# Substitutions in a minibinder against a Vibrio YfiR family protein

The target is a YfiR family protein from Vibrio.

Target sequence: MVHFRGLHRLLMMLGWFCYSVPAFAQYSDDDLKSVYLFRFAMLAEWPESGDVSAKEYCVARDSQVGDGLKKIVEAKLGGQAFYNAETMSSASTCHILYIESASAALISQLKSQFPHALLIGNGMQFINLGGMIAFIRVNNRIKPLISTAHVKQSGINLRSQLLSVAEIVGVDL

Starting binder: MNQSEEQRREKLRERVRKYAERAEASGNRDEILILLADLAEDYDDLDEYLLDRDGFRQAMALLAEYARERDRRERRSQ

A model of the two together, with the target as the first chain:
């Protein structure tokens, strides 16, 4: 026989759970960066690497941004397109190379190992250390800051769509 | 706000709606991340809007708004 009192409490509990839509699931700056990294691969060209369309997504150190990028890349392209610090020796180009926290020594090492990689990190200091694209915060927004000089030195072409929406480190003249 | 910017926002809302329906079916934060990457891949003509104007935050806000509005409609129709 049906338990009407228990059923009413269960229905009220189910109604409460349905009403508690995940308004608490906030998307972070790291989520936006992960999507930006994936999008940057579509907004750049690597003429020095030939016509191969298979992009390599490399993350030099563990990070929340790297974890998000891994999930995107695995879902869309398969796991063979993603490389972490342990598997990067198997990569050829590291077209997208994200570095959560960088030193001058690490950037120099990665440039030597992957001379045509697009190096992406955080903050103006990343550019000053030889990086190419840095995520910066401007008025509660995440925006790309681009050194066109450092990108040019790597033989990478950025599409005008990316340049038009980025902040540019000014030594292009 | 001029007419062409208003048209871009309406175009963005319509495109985000399709991804919001898929995100609702998924119910998973990782799947929403992947759907935002799909949106960014599928609509090259919206890059200026999406990248320059906090577009990914706005797209995520529109997805969240769509999910809340659908829940309200379903409760009213019961």
């Amino acid at each position: 026989m049906v338990h009407f009192r228990g059923l009413h409490r269960l229905l009220m509990m189910l109604g409460w759970f349905c009403y508690s839509v995940p308004a608490f699931a906030q998307y972070s700056d790291d989520d936006l960066k992960s999507v930006y990294l994936f999008r940057f691969a579509m907004l750049a060209e690597w003429p020095e690497s030939g016509d191969v369309s298979a992009k390599e997504y490399c993350v030099a150190r563990d990070s929340q941004v790297g974890d998000g990028l891994k999930k995107i890349v695995e879902a869309k392209l398969g796991g063979q397109a993603f490389y972490n610090a342990e598997t990067m020796s198997s990569a050829s180009t590291c077209h997208i190379l994200y570095i959560e926290s960088a030193s001058a020594a690490l950037i120099s090492q990665l440039k030597s190992q992957f001379p045509h990689a697009l190096l992406i990190g955080n903050g103006m200091q990343f550019i000053n250390l030889g990086g190419m694209i840095a995520f910066i915060r401007v008025n509660n927004r995440i925006k790309p800051l681009i050194s066109t000089a450092h990108v040019k030195q790597s033989g990478i072409n950025l599409r005008s769509q990316l340049l038009s929406v980025a902040e540019i480190v000014g030594v292009d003249l | 706000m001029n007419q062409s910017e208003e048209q871009r926002r309406e175009k963005l809302r319509e495109r985000v709606r399709k991804y919001a329906e898929r995100a609702e079916a998924s119910g998973n934060r990782d799947e929403i991340l992947i759907l935002l990457a799909d949106l960014a891949e599928d609509y090259d003509d919206l890059d200026e809007y999406l990248l320059d104007r906090d577009g990914f935050r706005q797209a995520m806000a529109l997805l969240a708004e769509y999910a809340r509005e659908r829940d309200r409609r379903e409760r009213r129709s019961q």

All structures and binding effects here are model predictions, and experiments might show something different.

## Round 1: L33G, L36I, E41L, L50Y

These substitutions are predicted to be unfavorable for binding, and the starting binder remains the parent sequence. The variant cannot be placed reliably on the target. In the parent, binder Leu33 rests against target Asp31 and Ile72, while binder Glu41 lies on target Met42 and pairs with Lys76. Binder Leu36 and Leu50 only graze the surface. Glycine removes a side chain and may loosen helix 2, and leucine cannot form a salt bridge, but neither can be blamed alone.

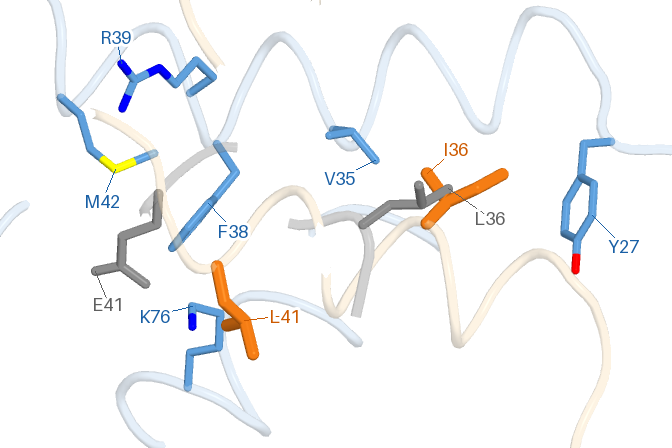
E41L and L36I laid onto the parent's pose near target Val35, Met42 and Lys76, with old side chains gray, new ones orange and target residues blue. Here and below, any dashes link polar atoms that lie close in one sampled model; only those that persist from model to model count as bonds in the text.

## Round 2: A40L

The A40L variant's predicted grip is far tighter than before, and it becomes the parent sequence. Binder Ala40, in helix 2, packs against target Arg39 and makes a backbone hydrogen bond to it. Leucine keeps both and also reaches target Tyr36.

The binder shifts: its Ile34 gains target Lys71 and Ile72, and its Glu41 gains Phe38, while its Asp44 loses a salt bridge to Arg39. The larger nonpolar side chain probably fills spare room and reseats the helix.

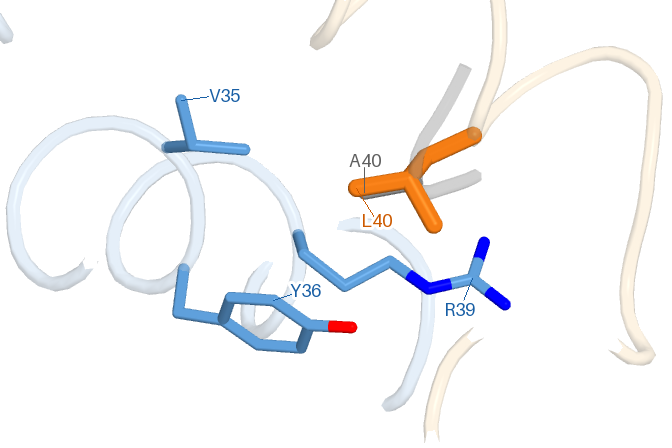
A40L beside target Val35, Tyr36 and Arg39, with the old binder laid onto the new pose.

## Round 3: R29Q, I34T, Y66F

Once these substitutions are made, the binder is expected to hold on about as tightly as the parent, which is retained. In helix 2, binder Gln29 trades arginine's salt bridge with target Asp31 for packing on Tyr27. Binder Thr34 keeps target Ala75 and exchanges Lys71 and Ile72 for Lys76. Binder position 66 has no lasting contact either way. Both helix 2 positions seem to tolerate neutral polar residues, though opposing effects could cancel.

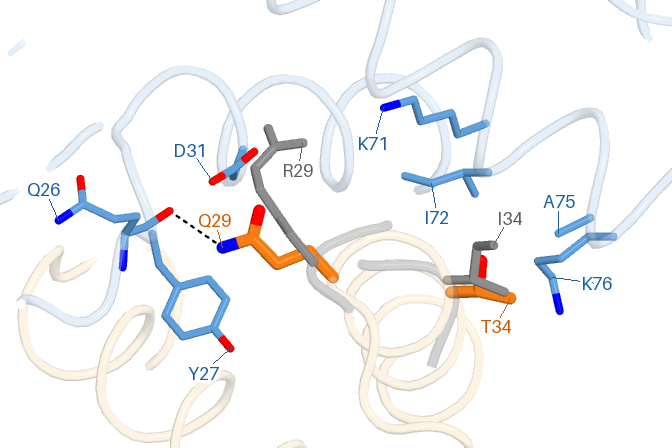
I34T and R29Q with target Tyr27, Asp31, Ile72, Ala75 and Lys76.

## Round 4: R13T, E48D, R57F, L62F

With this set in place, the model suggests much weaker binding, so the parent stays. Binder Glu48, in helix 3, forms a salt bridge with target Arg141 and packs on Val165. Aspartate retains only a backbone hydrogen bond to Arg141, perhaps because it is too short. Binder Asp47 also loses target Tyr36. Binder Phe57 gains packing on target Phe24 and Tyr27, which does not rescue the set, and binder positions 13 and 62 stay off the interface.

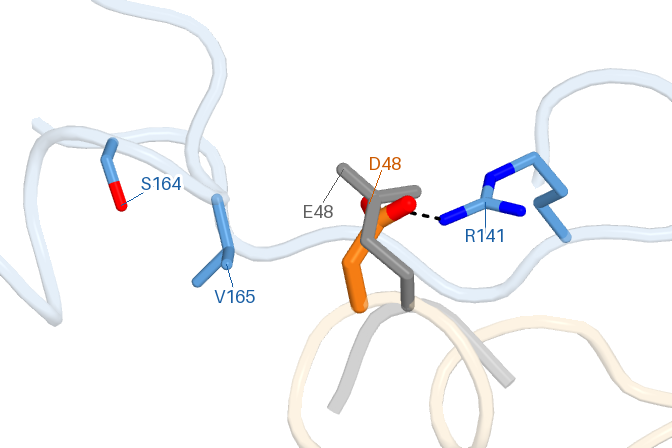
E48D with target Arg141, Ser164 and Val165.

## Round 5: G27P, D30F, R57Q

The predicted effect is favorable, and all three substitutions enter the parent sequence. Binder Phe30 gives up aspartate's salt bridge to target Lys71 but packs on that lysine and on Gly68, where the lack of a side chain may leave room for a ring. In helix 4, binder Arg57 only brushes target Tyr27, whereas glutamine packs against it and hydrogen-bonds to its backbone. Binder Pro27 makes no steady contact but could stiffen its loop. The credit cannot be divided among them.

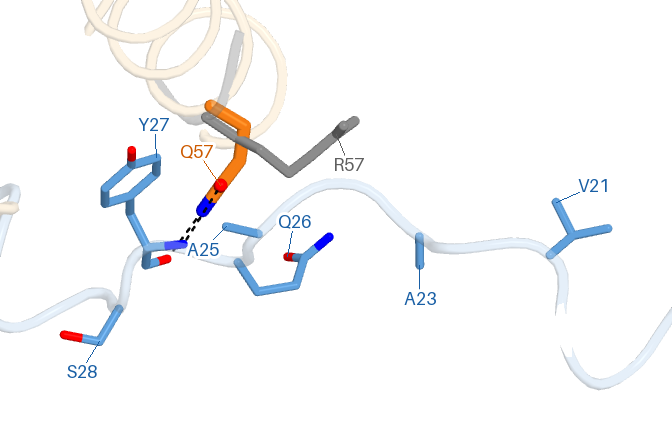
R57Q with target Gln26, Tyr27 and Ser28.

## Round 6: F56M

The F56M variant's computed grip is far looser than the parent's, and it is dropped. Binder Phe56, in helix 4, lies against target Asp31 and Leu32. Methionine keeps Leu32 and reaches Val35 and Tyr36 in place of Asp31. Meanwhile, binder Glu48 loses its bonds to target Arg141, and binder Asp47 stops packing on Tyr36. The flat, rigid ring may position this part of the binder in a way a flexible chain cannot.

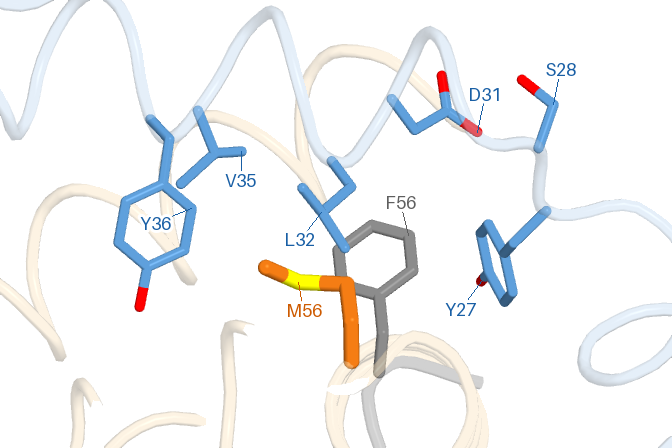
F56M with target Asp31, Leu32, Val35 and Tyr36.

## Round 7: L36Q

Once L36Q is made, the binder is predicted to grip much more loosely, and the parent is kept. Binder Leu36, in helix 2, packs on target Val35; with glutamine, no dependable binding pose emerges. An amide is probably costly to bury against valine, and it may also disturb the binder's own core. This lone substitution shows how much a modest-looking contact position can matter.

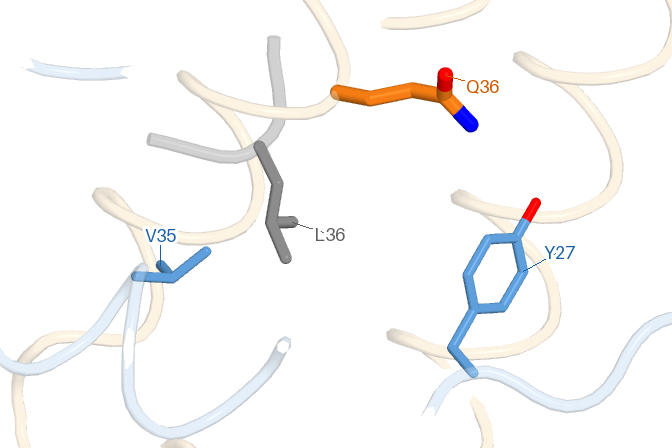
L36Q laid onto the parent's pose near target Tyr27 and Val35.

## Round 8: I34T, D52T, Q57K

With these in place, modelled binding is about the same, and none is adopted. Binder Thr34 again touches target Ala75 and Lys76 while leaving Lys71 and Ile72. Binder Thr52, in a loop, loses aspartate's hydrogen bond to target Asn140. Binder Lys57 still packs on target Tyr27 but no longer bonds to its backbone. These hydrogen bonds appear dispensable here, possibly offset by new contacts such as binder Ala37 on target Phe38.

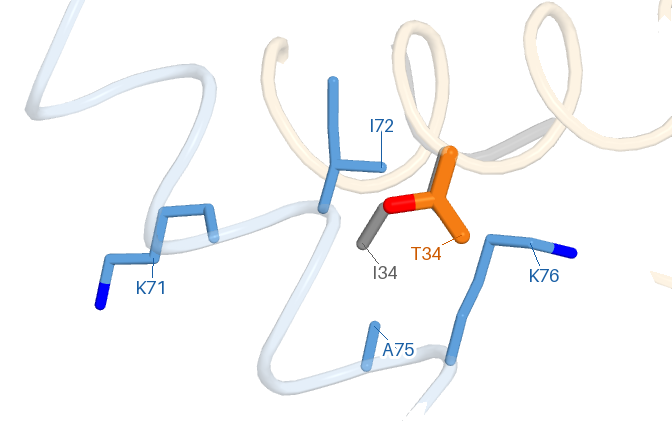
I34T with target Lys71, Ile72, Ala75 and Lys76.

## Round 9: L33W, L40I, F56W, Q57I

This combination is computed to be strongly unfavorable and is discarded. Its position on the target is uncertain, so only the parent's contacts can be read. Binder Leu33 sits among target Asp31, Val35 and Ile72, and binder Phe56 against Asp31 and Leu32; tryptophan may crowd either site. Isoleucine branches closer to the backbone than binder Leu40, which could alter the fit at target Tyr36 and Arg39. At binder position 57, it cannot offer a side-chain hydrogen bond to target Tyr27.

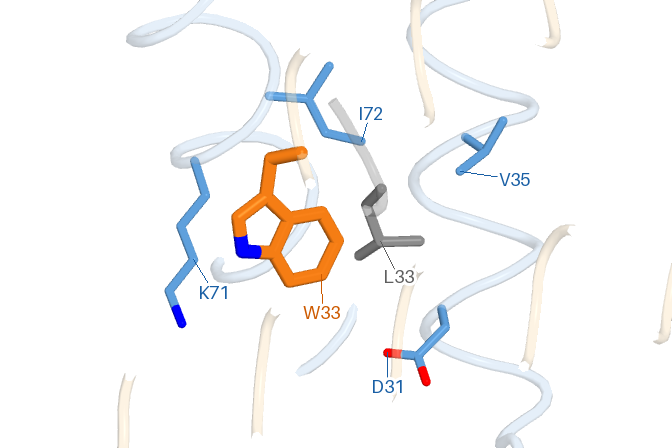
L33W with target Asp31, Val35, Lys71 and Ile72.

## Round 10: L36W, L51Y, Q57Y

This variant's predicted grip is much looser than before, leaving the parent unchanged. Binder Trp36 loses leucine's contact with target Val35. In helix 3, binder Leu51 packs on target Tyr36 and Val165 and shares a backbone hydrogen bond with Ile142. Tyrosine packs on Arg141 and Lys143 instead, with a backbone bond to Tyr36. Binder Tyr57 forms new hydrogen bonds to target Ser28 and Asp29, but these apparently cannot replace the lost leucine packing.

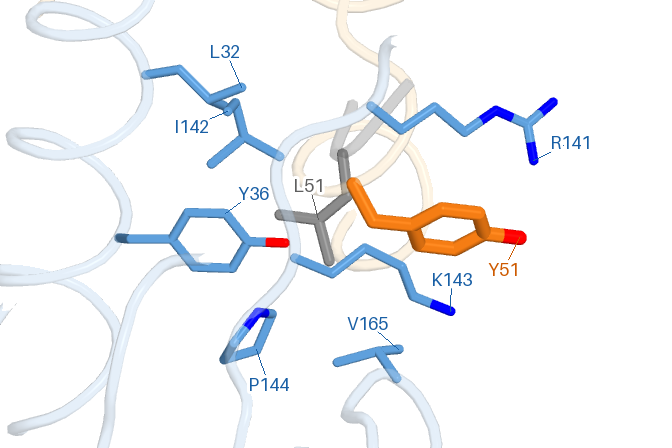
L51Y with target Tyr36, Arg141, Ile142, Lys143 and Val165.

## Round 11: D38E, E41I, D44S, L51K

Once these are made, the binder is expected to grip far more loosely, so they are set aside. The model finds no convincing arrangement for the complex. In the parent, binder Asp38 and Glu41 both pair with target Lys76, and binder Asp44 pairs with Arg39. The variant removes the charges at 41 and 44, lengthens the acid at 38, and puts lysine where leucine meets target Tyr36 and Val165. A poorer charge match is a likely contributor.

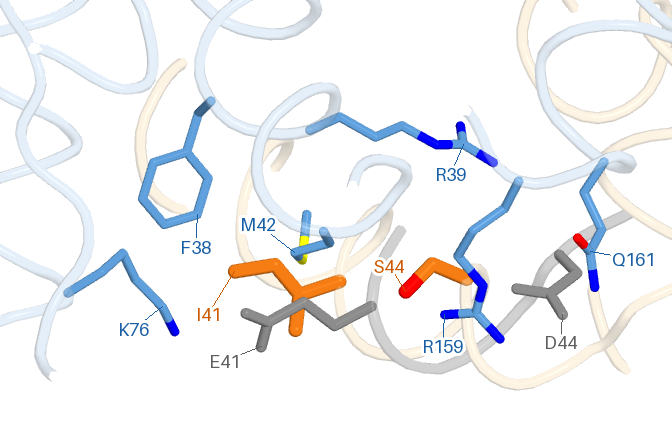
E41I and D44S with target Arg39, Met42, Lys76 and Gln161.

## Round 12: L50W, R53Y, A61P

With this trio in place, predicted binding is much worse, and the parent stands. Binder Arg53, in helix 4, forms a salt bridge with target Asp29 and lies along Asn140 and Ile142, although near the like-charged Arg137. Tyrosine loses these contacts and merely skims Arg141. Binder Trp50, like the leucine before it, hardly meets the target. Binder Pro61 may also distort helix 4, since proline lacks the backbone NH that helices use.

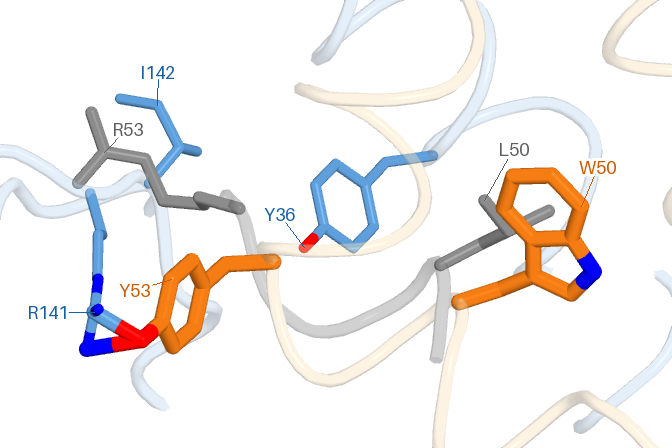
R53Y and L50W near target Tyr36, Arg141 and Ile142, with the old binder laid onto the new pose.

## Round 13: A23M, F30H, I34V

The modelled effect is strongly unfavorable, and the parent is retained. Binder His30 keeps target Lys71 but loses Gly68, binder Val34 keeps Ile72 and Ala75 but loses Lys71, and binder Met23 stays off the interface. Since threonine at 34 is tolerated in other combinations, suspicion leans toward the more polar ring at 30 or a folding effect at 23. These small contact changes do not explain so large a drop.

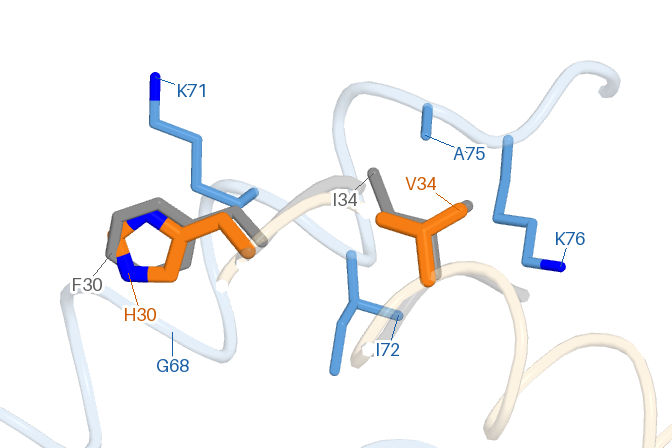
I34V and F30H with target Gly68, Lys71, Ile72 and Ala75.

## Round 14: R29K, D47I, F56H

The variant's computed grip is far looser than before, and it is not carried forward. No trustworthy pose is found. In the parent, binder Asp47 in helix 3 hydrogen-bonds to target Tyr36 and pairs with Arg39, and isoleucine's side chain can do neither. Histidine puts a smaller, more polar ring where binder Phe56 meets target Leu32. Lysine preserves the charge of binder Arg29 opposite target Asp31, so it seems the mildest change.

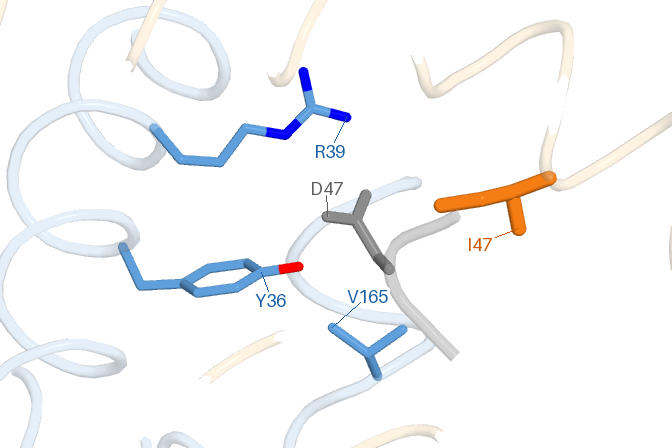
D47I laid onto the parent's pose near target Tyr36, Arg39 and Val165.

## Round 15: N2S, A37T, R53Q, A61S

Once these are made, the binder is predicted to grip more tightly, and the variant becomes the parent sequence. Binder Ala37, in helix 2, only grazes the target. Threonine packs on target Val35, Phe38 and Ile72 and hydrogen-bonds to Lys76, suiting a site that is partly nonpolar and partly charged.

Binder Gln53 replaces the salt bridge to target Asp29 with a hydrogen bond, packs on Arg141 and bonds to the backbone of Ile142. It also removes a positive charge near target Arg137, and binder Asp54 now pairs with Arg141. Binder Ser2 and Ser61 contribute little or no contact. Positions 37 and 53 are the likeliest sources of the gain, though neither is tested alone.

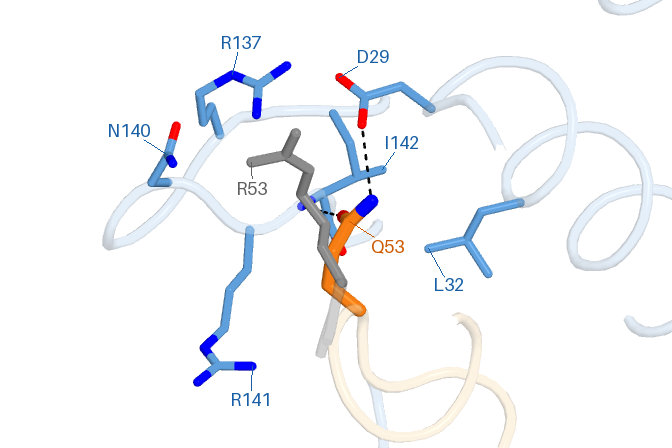
R53Q with target Asp29, Arg137, Arg141 and Ile142.

## Round 16: R29H, E41Y, M60F

With these in place, the model expects far weaker binding, and the parent stays. Binder His29 replaces the salt bridge to target Asp31 with hydrogen bonds to Asp31 and the Gln26 backbone. Binder Phe60 extends methionine's contact with target Tyr27 to Ala25 and Gln26. Binder Tyr41 keeps target Met42 but loses Lys76, and binder Thr37 and Leu36 lose their holds on Lys76 and Val35. Because glutamine at 29 is tolerated in round 3, the disruption around target Lys76 is the more plausible cause.

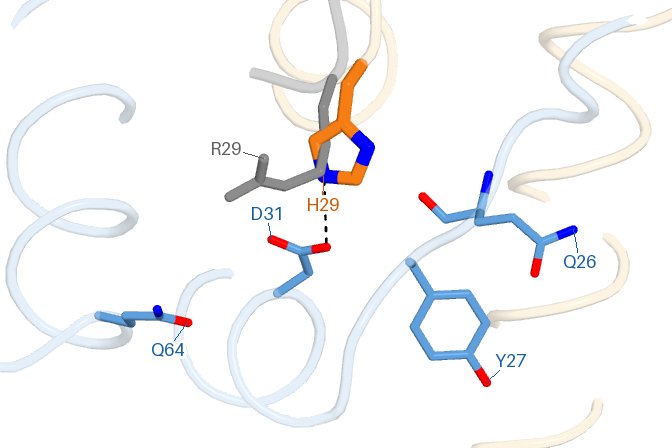
R29H with target Gln26, Tyr27 and Asp31.

## Round 17: D52Y, F56V, Q57M

This set is predicted to be strongly unfavorable and is left behind. Binder Tyr52 exchanges a salt bridge with target Arg141 for packing on Val165. Binder Val56 touches target Leu32 and Tyr36 but loses Tyr27 and Asp31, and binder Met57 also leaves Tyr27 for Leu32. The pattern at 56 resembles F56M, supporting the inference that phenylalanine's shape matters, although the other losses may contribute.

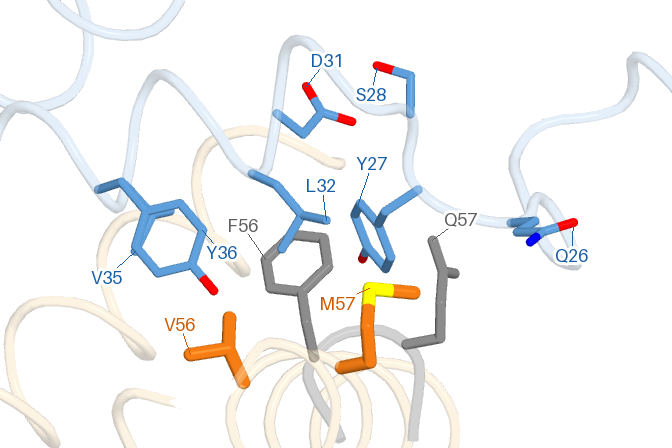
F56V and Q57M with target Tyr27, Asp31, Leu32 and Tyr36.

## Round 18: D38R, E41Y, D44N, L51E

The variant's predicted grip is much looser than before, so the parent is kept. Binder Arg38 and Tyr41 both forfeit salt bridges to target Lys76. The arginine turns to target Ala75 and Leu77, and the tyrosine packs on Phe38 and Met42. Binder Asn44 loses the backbone hydrogen bond to target Gln161, binder Glu51 all but leaves Tyr36, and the whole binder shifts. Reversing the charge beside target Lys76 probably adds to the damage.

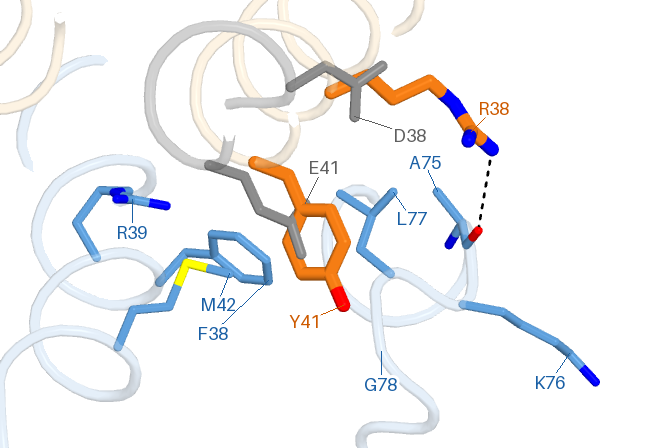
E41Y and D38R with target Phe38, Met42, Ala75, Lys76 and Leu77.

## The resulting design

The best design is the round 15 variant, carrying N2S, G27P, D30F, A37T, A40L, R53Q, R57Q and A61S. It is predicted to bind far better than the starting binder, with a confidently modelled interface.

Final binder: MSQSEEQRREKLRERVRKYAERAEASPNRFEILILLTDLLEDYDDLDEYLLDQDGFQQAMSLLAEYARERDRRERRSQ

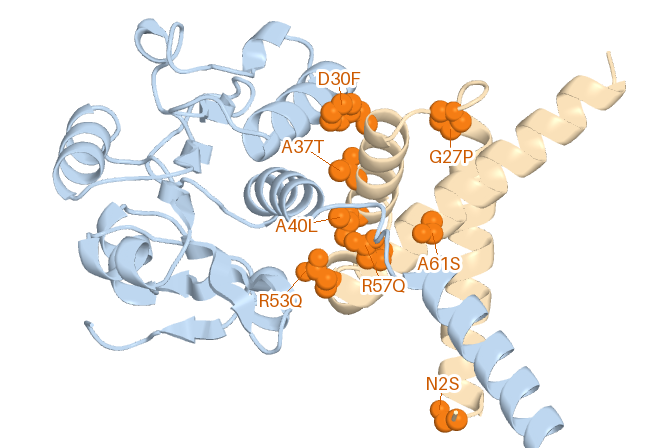
The final complex, with the target pale blue, the binder pale orange and side chains that differ from the start as orange spheres.

## What this target wants

The predictions favor well-fitted nonpolar side chains at the center of the interface: binder Leu36 against target Val35, Leu40 against Arg39, and Phe56 against Tyr27, Asp31 and Leu32. These positions have the clearest evidence, from single substitutions. Combined changes also support binder Phe30 over target Gly68 and Leu51 on Tyr36.

Around that center, they favor acids facing the target's positive charges: binder Asp38 and Glu41 at Lys76, Asp47 at Arg39, and an acidic presence near Arg141. Neutral hydrogen-bonding residues suit the mixed sites, with binder Thr37 reaching target Lys76, Gln53 bridging Asp29 and Ile142, and Gln57 meeting Tyr27. Binder positions 29, 34, 52 and 57 show some tolerance.

The predictions argue against a polar residue at binder position 36 or replacing binder Phe56. Less directly, they argue against removing the acids at 41 and 47, placing charges at 51, or putting proline inside helix 4. Every variant that adds a tryptophan or tyrosine is predicted to bind worse, always alongside other changes, so extra bulk and new contacts are poor guides when they displace existing packing or salt bridges.